# Redesigning a minibinder for a cupin domain

The target is a cupin domain-containing protein from Cytophagales; the sequence used may be a single domain of it.

Target sequence: MEINAQNKIVRNELQNINVEKREVSLIRIVEIEFQAGQNAPLHNHPCPIVGQIVSGTCLVQIDGENPQFLKSGDTFYEPANTQIIHFDNYSQTEPMKFIAYYLTNGEKDLTEILETKEK

The site spans strands and loops, and the binder has 90 residues arranged in three helices.

Starting binder: SRRRFTRAELERIMVGALLMLFGGEMSEEAEEGMKEIEKDYGEEVKEVSRQTREALRKAKSEEEREKVFLESFAKLEAIARKILEDQERQ

Predicted starting complex, target first:
């Protein structure tokens, strides 16, 4: 008779991110939902952000990188002080939801919208 | 004189134009930028658009459509690099 082995904890590394050394004294965790077809404006953040797509499909492009599609369960990283070219709900029919973790050190404004030239 | 674009502006405009080909709406920002780009690069952009529509007709899954998107973006990125290079020469 063989005793059943106990199930081992399974660990899957989703992402491994090198972040500039910095102090983090306050983490803000925000659940965000984009309506169908909703796009973020061009923006940046004064702190690094990590997060995970809960549902839907996100088109993301960090300045200097190629765009990519993120699906439910995929993680993402937005470097501090780096332009976010696109962070968009790719679907024209379904919402997209994600959780963002802002790794802050007391910054009050977590997103700076960058204007595109109009004239 | 010609509007001068940053790399980020061009990429937002071009991704916006692609999203429209995939069934979305083009923002005012993307429409204005694309009109300006088309003044000197209209034939190149039009060719990418034709290739994208053809590839989309053949795509049979959302995964294939996303691949078409990324491939078409690479073609538009080449145009964006040319625009930036041309701006440096002016």
């Amino acid at each position: 008779m063989e005793i059943n082995a106990q199930n081992k904890i399974v660990r899957n590394e989703l992402q491994n991110i090198n972040v500039e050394k910095r102090e983090v004294s306050l983490i803000r965790i925000v659940e965000i939902e984009f309506q169908a077809g909703q796009n973020a404006p061009l923006h940046n953040h004064p702190c690094p952000i990590v997060g995970q797509i809960v549902s839907g499909t996100c088109l993301v492009q960090i300045d200097g990188e190629n765009p990519q599609f993120l699906k439910s369960g995929d993680t993402f990283y937005e470097p501090a002080n780096t332009q976010i070219i696109h962070f968009d709900n790719y679907s024209q029919t379904e919402p997209m939801k994600f959780i963002a973790y802002y790794l802050t050190n007391g910054e009050k404004d977590l997103t700076e919208i960058l204007e595109t030239k109009e004239k | 004189s010609r509007r001068r674009f940053t790399r980020a502006e061009l990429e937002r405009i071009m991704v916006g134009a692609l999203l429209m080909l995939f069934g979305g709406e083009m923002s005012e920002e993307a429409e204005e930028g694309m009109k300006e780009i088309e003044k000197d690069y209209g034939e190149e952009v039009k060719e990418v658009s034709r290739q994208t529509r053809e590839a989309l007709r053949k795509a049979k899954s959302e995964e294939e459509r996303e691949k078409v998107f990324l491939e078409s973006f690479a073609k538009l990125e080449a145009i964006a690099r040319k625009i930036l290079e041309d701006q440096e020469r002016q």

Initially, helix 1 lies against target L42, L59, Q61, I85, H86 and Y90, helix 2 reaches target T116, and helix 3 covers target P67 and F69.

All structures and binding effects here are computed predictions, not measurements, and may be mistaken. Each trial makes substitutions in the parent, the best binder so far, and only an improvement replaces it.

## Trial 1: R65->K/L70->I

Problem: In helix 3, R65 grazes target Y90 and L70 rests on target P67 and F69. Is R65->K/L70->I a predicted gain or loss for binding?

Solution: Seemingly neither. I70 keeps leucine's partners and K65 gives up only a marginal contact, so these conservative swaps probably change little.

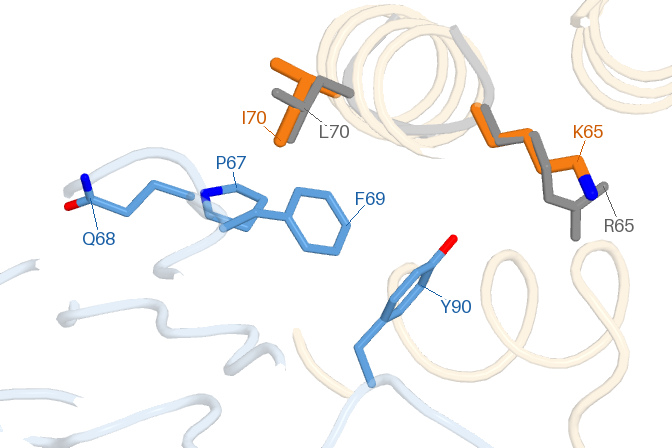
R65->K/L70->I near target P67, F69 and Y90, with old side chains gray, new ones orange and target residues blue. Only one of the repeated predictions is pictured each time, with dashes for its possible hydrogen bonds; only those that persist from model to model count as bonds in the text.

## Trial 2: L19->E/E66->D

Problem: L19 in helix 1 touches target L59 and Y90; E66 in helix 3 touches target F69 and salt-bridges target K71. Would L19->E/E66->D bind less well than the parent?

Solution: Yes, far less well in the prediction, which finds no reliable pose. A carboxylate at 19 may suit the hydrophobic patch poorly, but the substitutions are not separated.

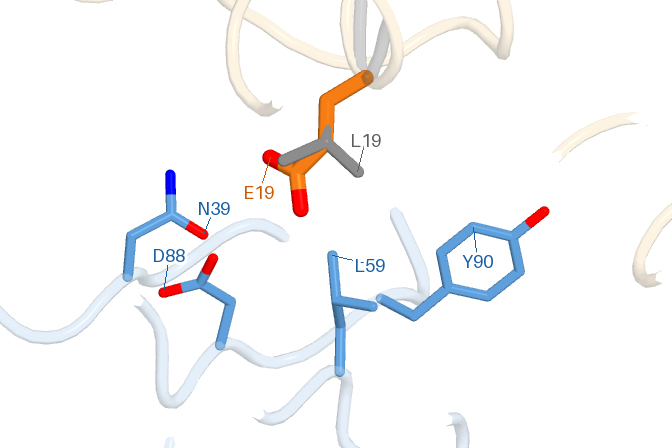
L19->E, overlaid on the parent's pose, near target L59, D88 and Y90.

## Trial 3: E11->Q/G23->Q

Problem: In helix 1, E11 hydrogen-bonds to target Q61 and G23 hardly reaches target Q92. How does E11->Q/G23->Q affect binding?

Solution: Favourably: predicted binding improves, and this becomes the parent. Q11 makes only glancing contacts, while Q23 lies against target Y90 and Q92, hydrogen-bonding to Q92 and the Y90 backbone. That added reach may help, though neither substitution is tested alone.

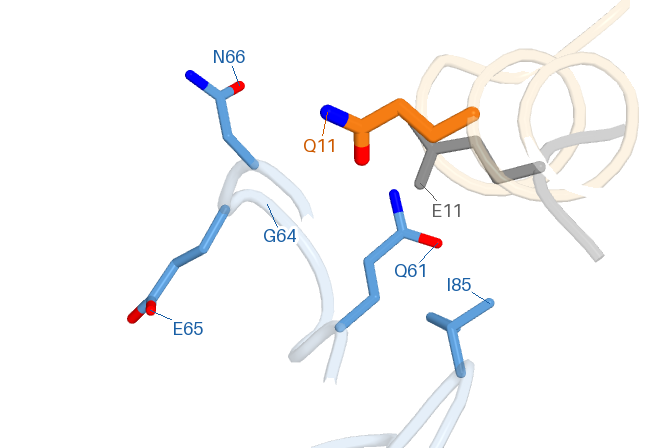
E11->Q near target Q61, G64, E65 and N66.

## Trial 4: Q23->L/F69->V

Problem: Q23 bonds to target Y90 and Q92; binder F69, in helix 3, covers target L59 and F69. Is Q23->L/F69->V predicted to bind more strongly?

Solution: No, far more weakly. L23 retains only packing against target Y90, and V69 falls short of target L59. Lost hydrogen bonds or lost aromatic bulk could be responsible.

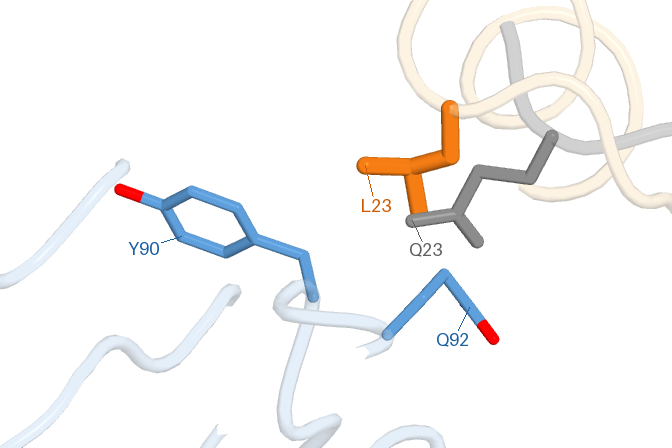
Q23->L near target Y90 and Q92.

## Trial 5: E9->W

Problem: E9 in helix 1 has no lasting target contact. Is E9->W a predicted gain or loss?

Solution: Seemingly a wash. W9 finds no steady partner either, so its ring probably adds little.

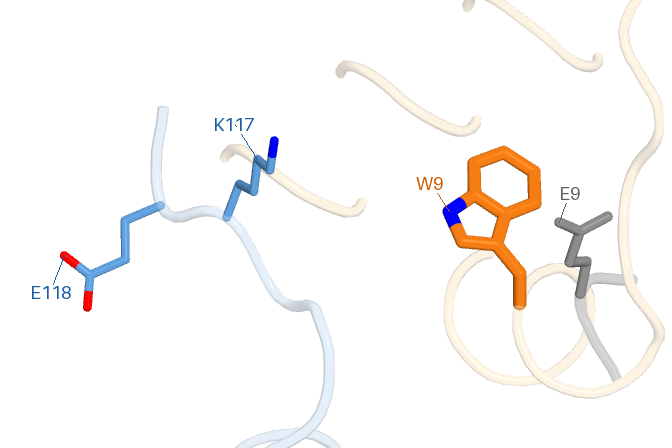
E9->W near target K117 and E118.

## Trial 6: L19->Y

Problem: L19 sits against target L59 and Y90. Would L19->Y bind less well than the parent?

Solution: No, it is predicted to bind far better and becomes the parent. Y19 keeps both contacts and hydrogen-bonds to target D88. Tyrosine probably suits a hydrophobic patch with an acidic edge, offering a ring for packing and a hydroxyl for the carboxylate. Elsewhere, binder T6 and A8 gain contacts.

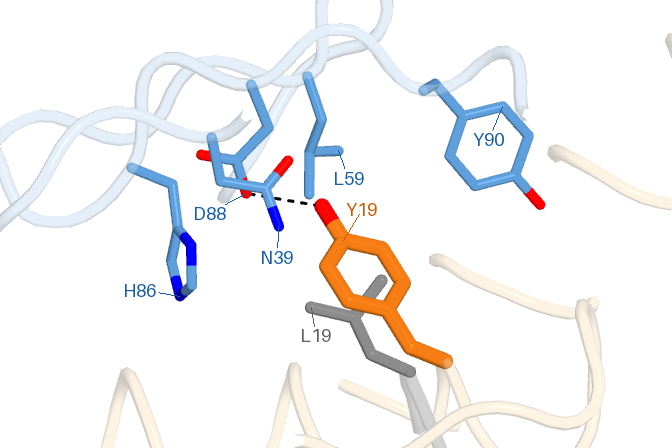
L19->Y near target L59, D88 and Y90.

## Trial 7: E62->I

Problem: E62 in helix 3 brushes target Y90. What does E62->I do to binding?

Solution: The predicted effect is neutral. I62 merely skims target K71, suggesting a peripheral position.

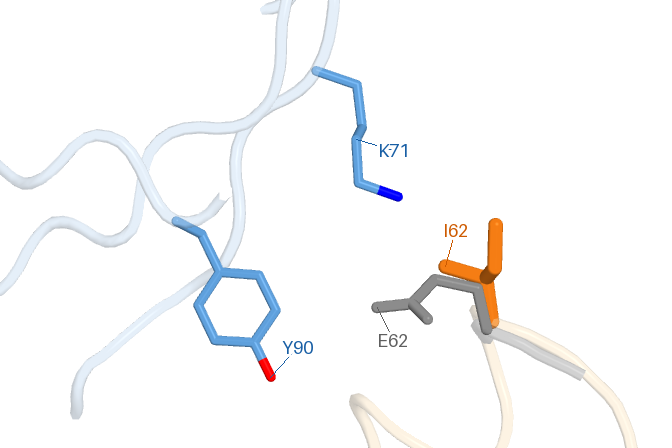
E62->I near target K71 and Y90.

## Trial 8: R3->M/R12->F

Problem: Binder loop residue R3 lies near the like-charged target K117. R12 in helix 1 bonds to the backbone of target A40 and I85 and touches target P41, L42 and H86. Is R3->M/R12->F predicted to bind more strongly?

Solution: No, more weakly. M3 has no steady partner, and F12 keeps only target H86. Losing arginine's hydrogen bonds probably outweighs any relief of repulsion, though neither change is isolated.

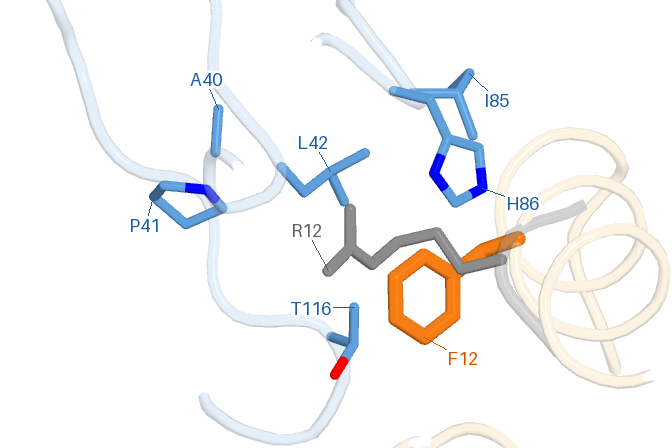
R12->F near target A40, I85 and H86.

## Trial 9: R4->G/L70->W

Problem: Binder loop residue R4 grazes target E118, and L70 meets target P67 and F69. Is R4->G/L70->W a predicted gain or loss?

Solution: Seemingly a large loss. G4 makes no lasting contact, while W70 keeps leucine's partners and adds target Q68. The contacts do not explain the drop; tryptophan's bulk or glycine's flexibility might.

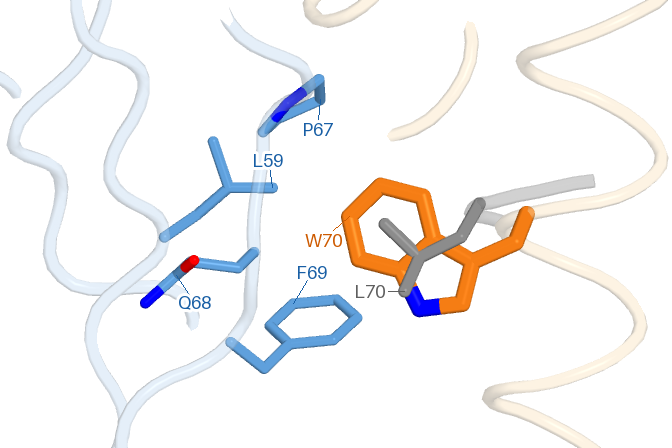
L70->W near target P67, Q68 and F69.

## Trial 10: E25->Q/F73->Y

Problem: Binder loop residue E25 just reaches target Q92, and F73 in helix 3 leans on target P67. Would E25->Q/F73->Y bind less well than the parent?

Solution: No, it is expected to bind better, and both substitutions carry forward. Q25 hydrogen-bonds to target Q92. Y73 bonds to target Q61 while lying against target N66 and P67. Either new partner for these target amides could account for the gain.

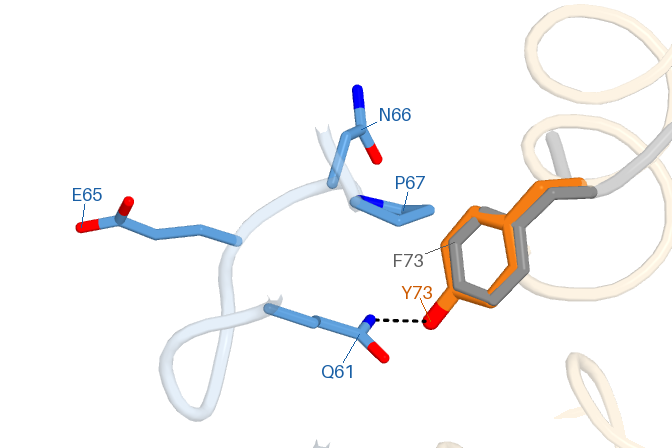
F73->Y near target Q61, N66 and P67.

## Trial 11: Q23->L

Problem: Q23 touches and hydrogen-bonds to target Y90 and Q92. How does Q23->L alone affect binding?

Solution: Predicted binding is essentially unaltered. L23 keeps both neighbours without the bonds, so packing may be enough here. This points to F69->V as the likelier cause in trial 4, although the parent differed.

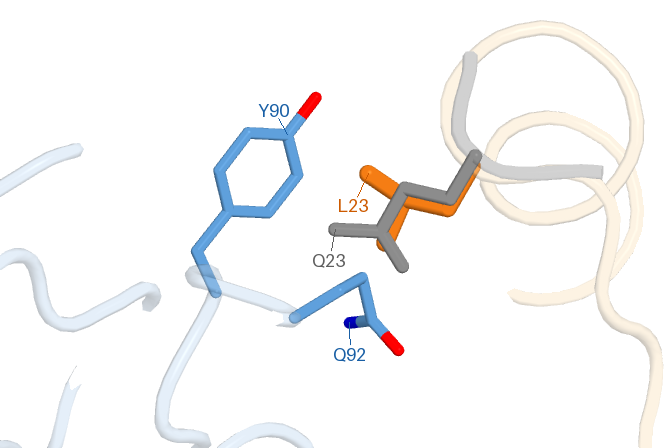
Q23->L beside target Y90 and Q92.

## Trial 12: E62->R

Problem: E62 now lacks a steady target contact. Is E62->R predicted to bind more strongly?

Solution: No, it appears comparable. R62 hydrogen-bonds to target T57 but lies against the positive target K71, and these effects may cancel.

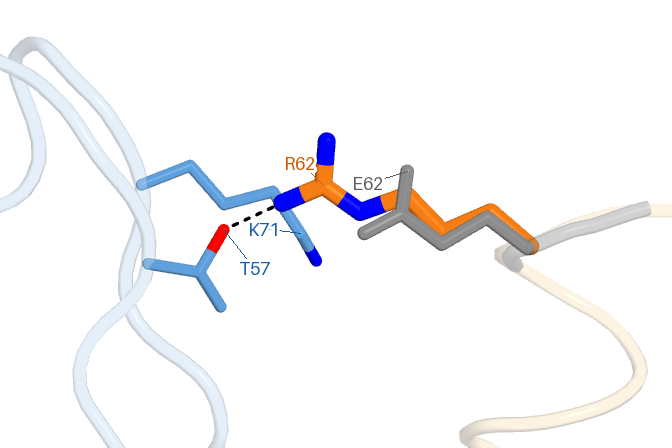
E62->R near target T57 and K71.

## Trial 13: E9->Q

Problem: E9 now touches target T116 and K117. Is E9->Q a predicted gain or loss?

Solution: Seemingly neither. Q9 trades that packing for a hydrogen bond to the target T116 backbone, perhaps an even exchange.

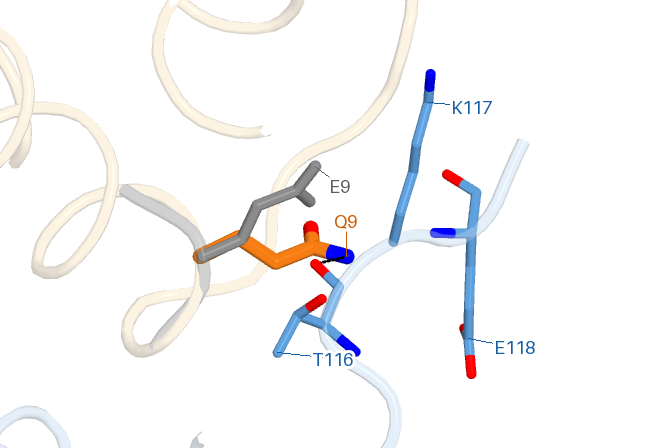
E9->Q near target T116 and K117.

## Trial 14: E31->R/A74->E

Problem: Neither E31 in helix 2 nor A74 in helix 3 steadily touches the target. Would E31->R/A74->E bind less well?

Solution: No, about as well by prediction. R31 stays clear and E74 only brushes target N66, so both charges probably face solvent.

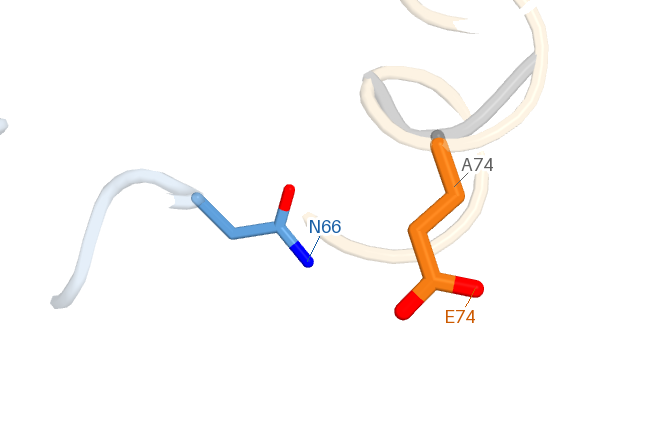
A74->E near target N66.

## Trial 15: R7->H

Problem: R7 in helix 1 salt-bridges target D63. What is the effect of R7->H?

Solution: Neutral: modelled binding holds. H7 only skims target D63 and G64, suggesting that the bridge is dispensable.

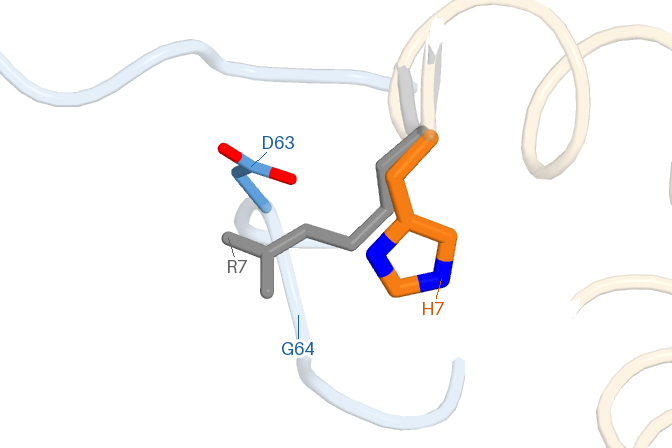
R7->H near target D63 and G64.

## Trial 16: E66->R

Problem: E66 rests on target F69 and pairs with target K71. Is E66->R predicted to bind more strongly?

Solution: No, it appears comparable. R66 loses the salt bridge but still touches target F69, which may matter more than charge.

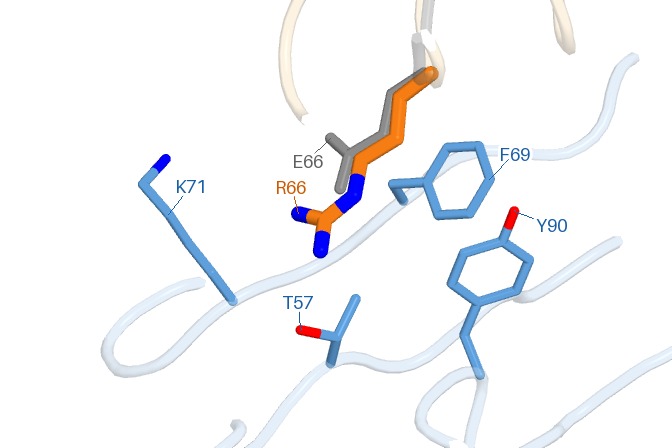
E66->R near target F69 and K71.

## Trial 17: R7->Y/E66->N

Problem: R7 and E66 salt-bridge target D63 and K71, respectively. Is R7->Y/E66->N a predicted gain or loss?

Solution: Seemingly a wash. Y7 meets target G64, and N66 meets target F69. Both bridges go, perhaps cheaply because water competes for exposed charges.

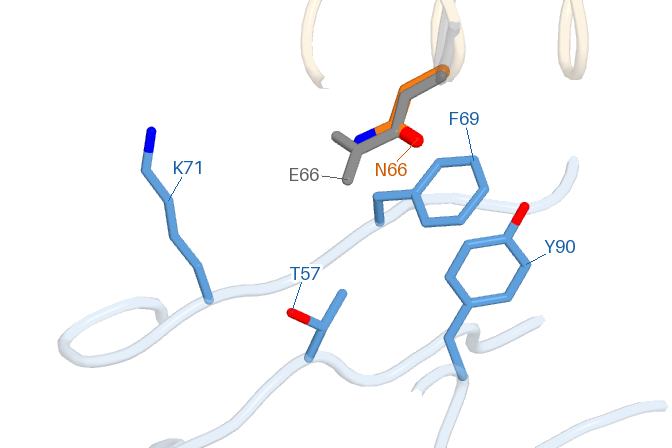
E66->N near target F69 and K71.

## Trial 18: R4->H/V15->H

Problem: R4 now salt-bridges target E118, and V15 in helix 1 touches target H86. Would R4->H/V15->H bind less well?

Solution: Yes, it is predicted to. H4 only grazes target E118. H15 adds packing against target L59 and P67 and a bond to target Q61, but binder Q11 loses its contacts with target D63, G64 and I85. A larger polar ring may crowd the centre, though the lost bridge could also contribute.

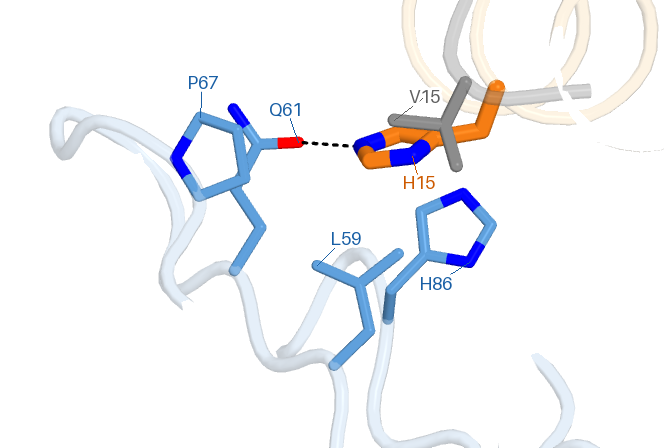
V15->H near target L59, Q61, P67 and H86.

## Trial 19: R7->K/E66->K

Problem: R7 pairs with target D63, and E66 with target K71. How does R7->K/E66->K affect binding?

Solution: Predicted binding is about the same. K7 has no steady partner and K66 still touches target F69, again suggesting optional bridges. Binder Q11 loses the same contacts as in trial 18, so their loss alone is unlikely to explain that decline.

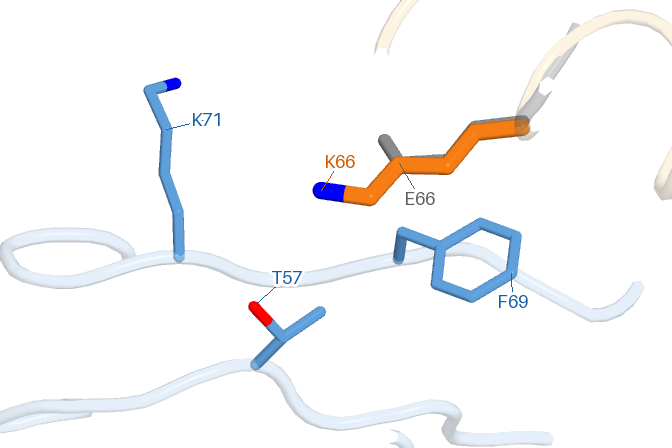
E66->K near target F69 and K71.

## What this target wants from a binder

The best design comes from trial 10 and carries E11->Q/L19->Y/G23->Q/E25->Q/F73->Y. It is predicted to bind far better than the start, with a confidently modelled interface.

Final binder: SRRRFTRAELQRIMVGALYMLFQGQMSEEAEEGMKEIEKDYGEEVKEVSRQTREALRKAKSEEEREKVFLESYAKLEAIARKILEDQERQ

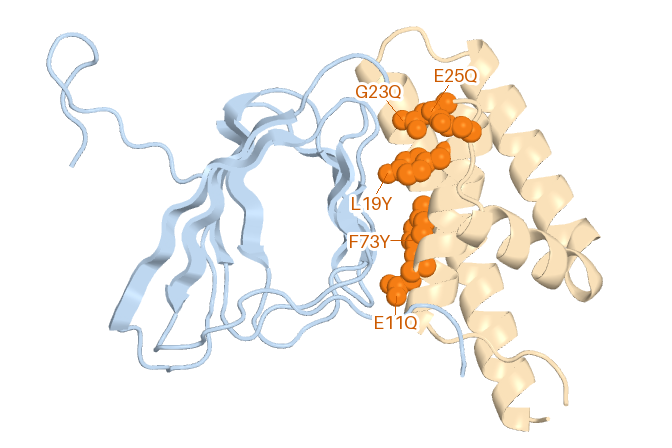
The final complex, with the target pale blue, the binder pale orange and substituted side chains as orange spheres.

The predictions favour hydrophobic packing from helices 1 and 3 across target L59, P67, F69 and Y90, edged with hydrogen bonds. Tyrosine at binder 19, reaching target D88, has the clearest support. Tyrosine at 73 and glutamines at 11, 23 and 25 are favoured only as members of pairs, and leucine also serves at 23. Binder positions 7, 9, 62 and 66 tolerate varied side chains.

The predictions also favour keeping arginine at binder 12 for backbone bonds, a small nonpolar residue at 15, an aromatic at 69 and a medium aliphatic at 70. They discourage phenylalanine at 12, histidine at 15, glutamate at 19, valine at 69, tryptophan at 70 and possibly replacing binder R4, although each warning rests on paired substitutions.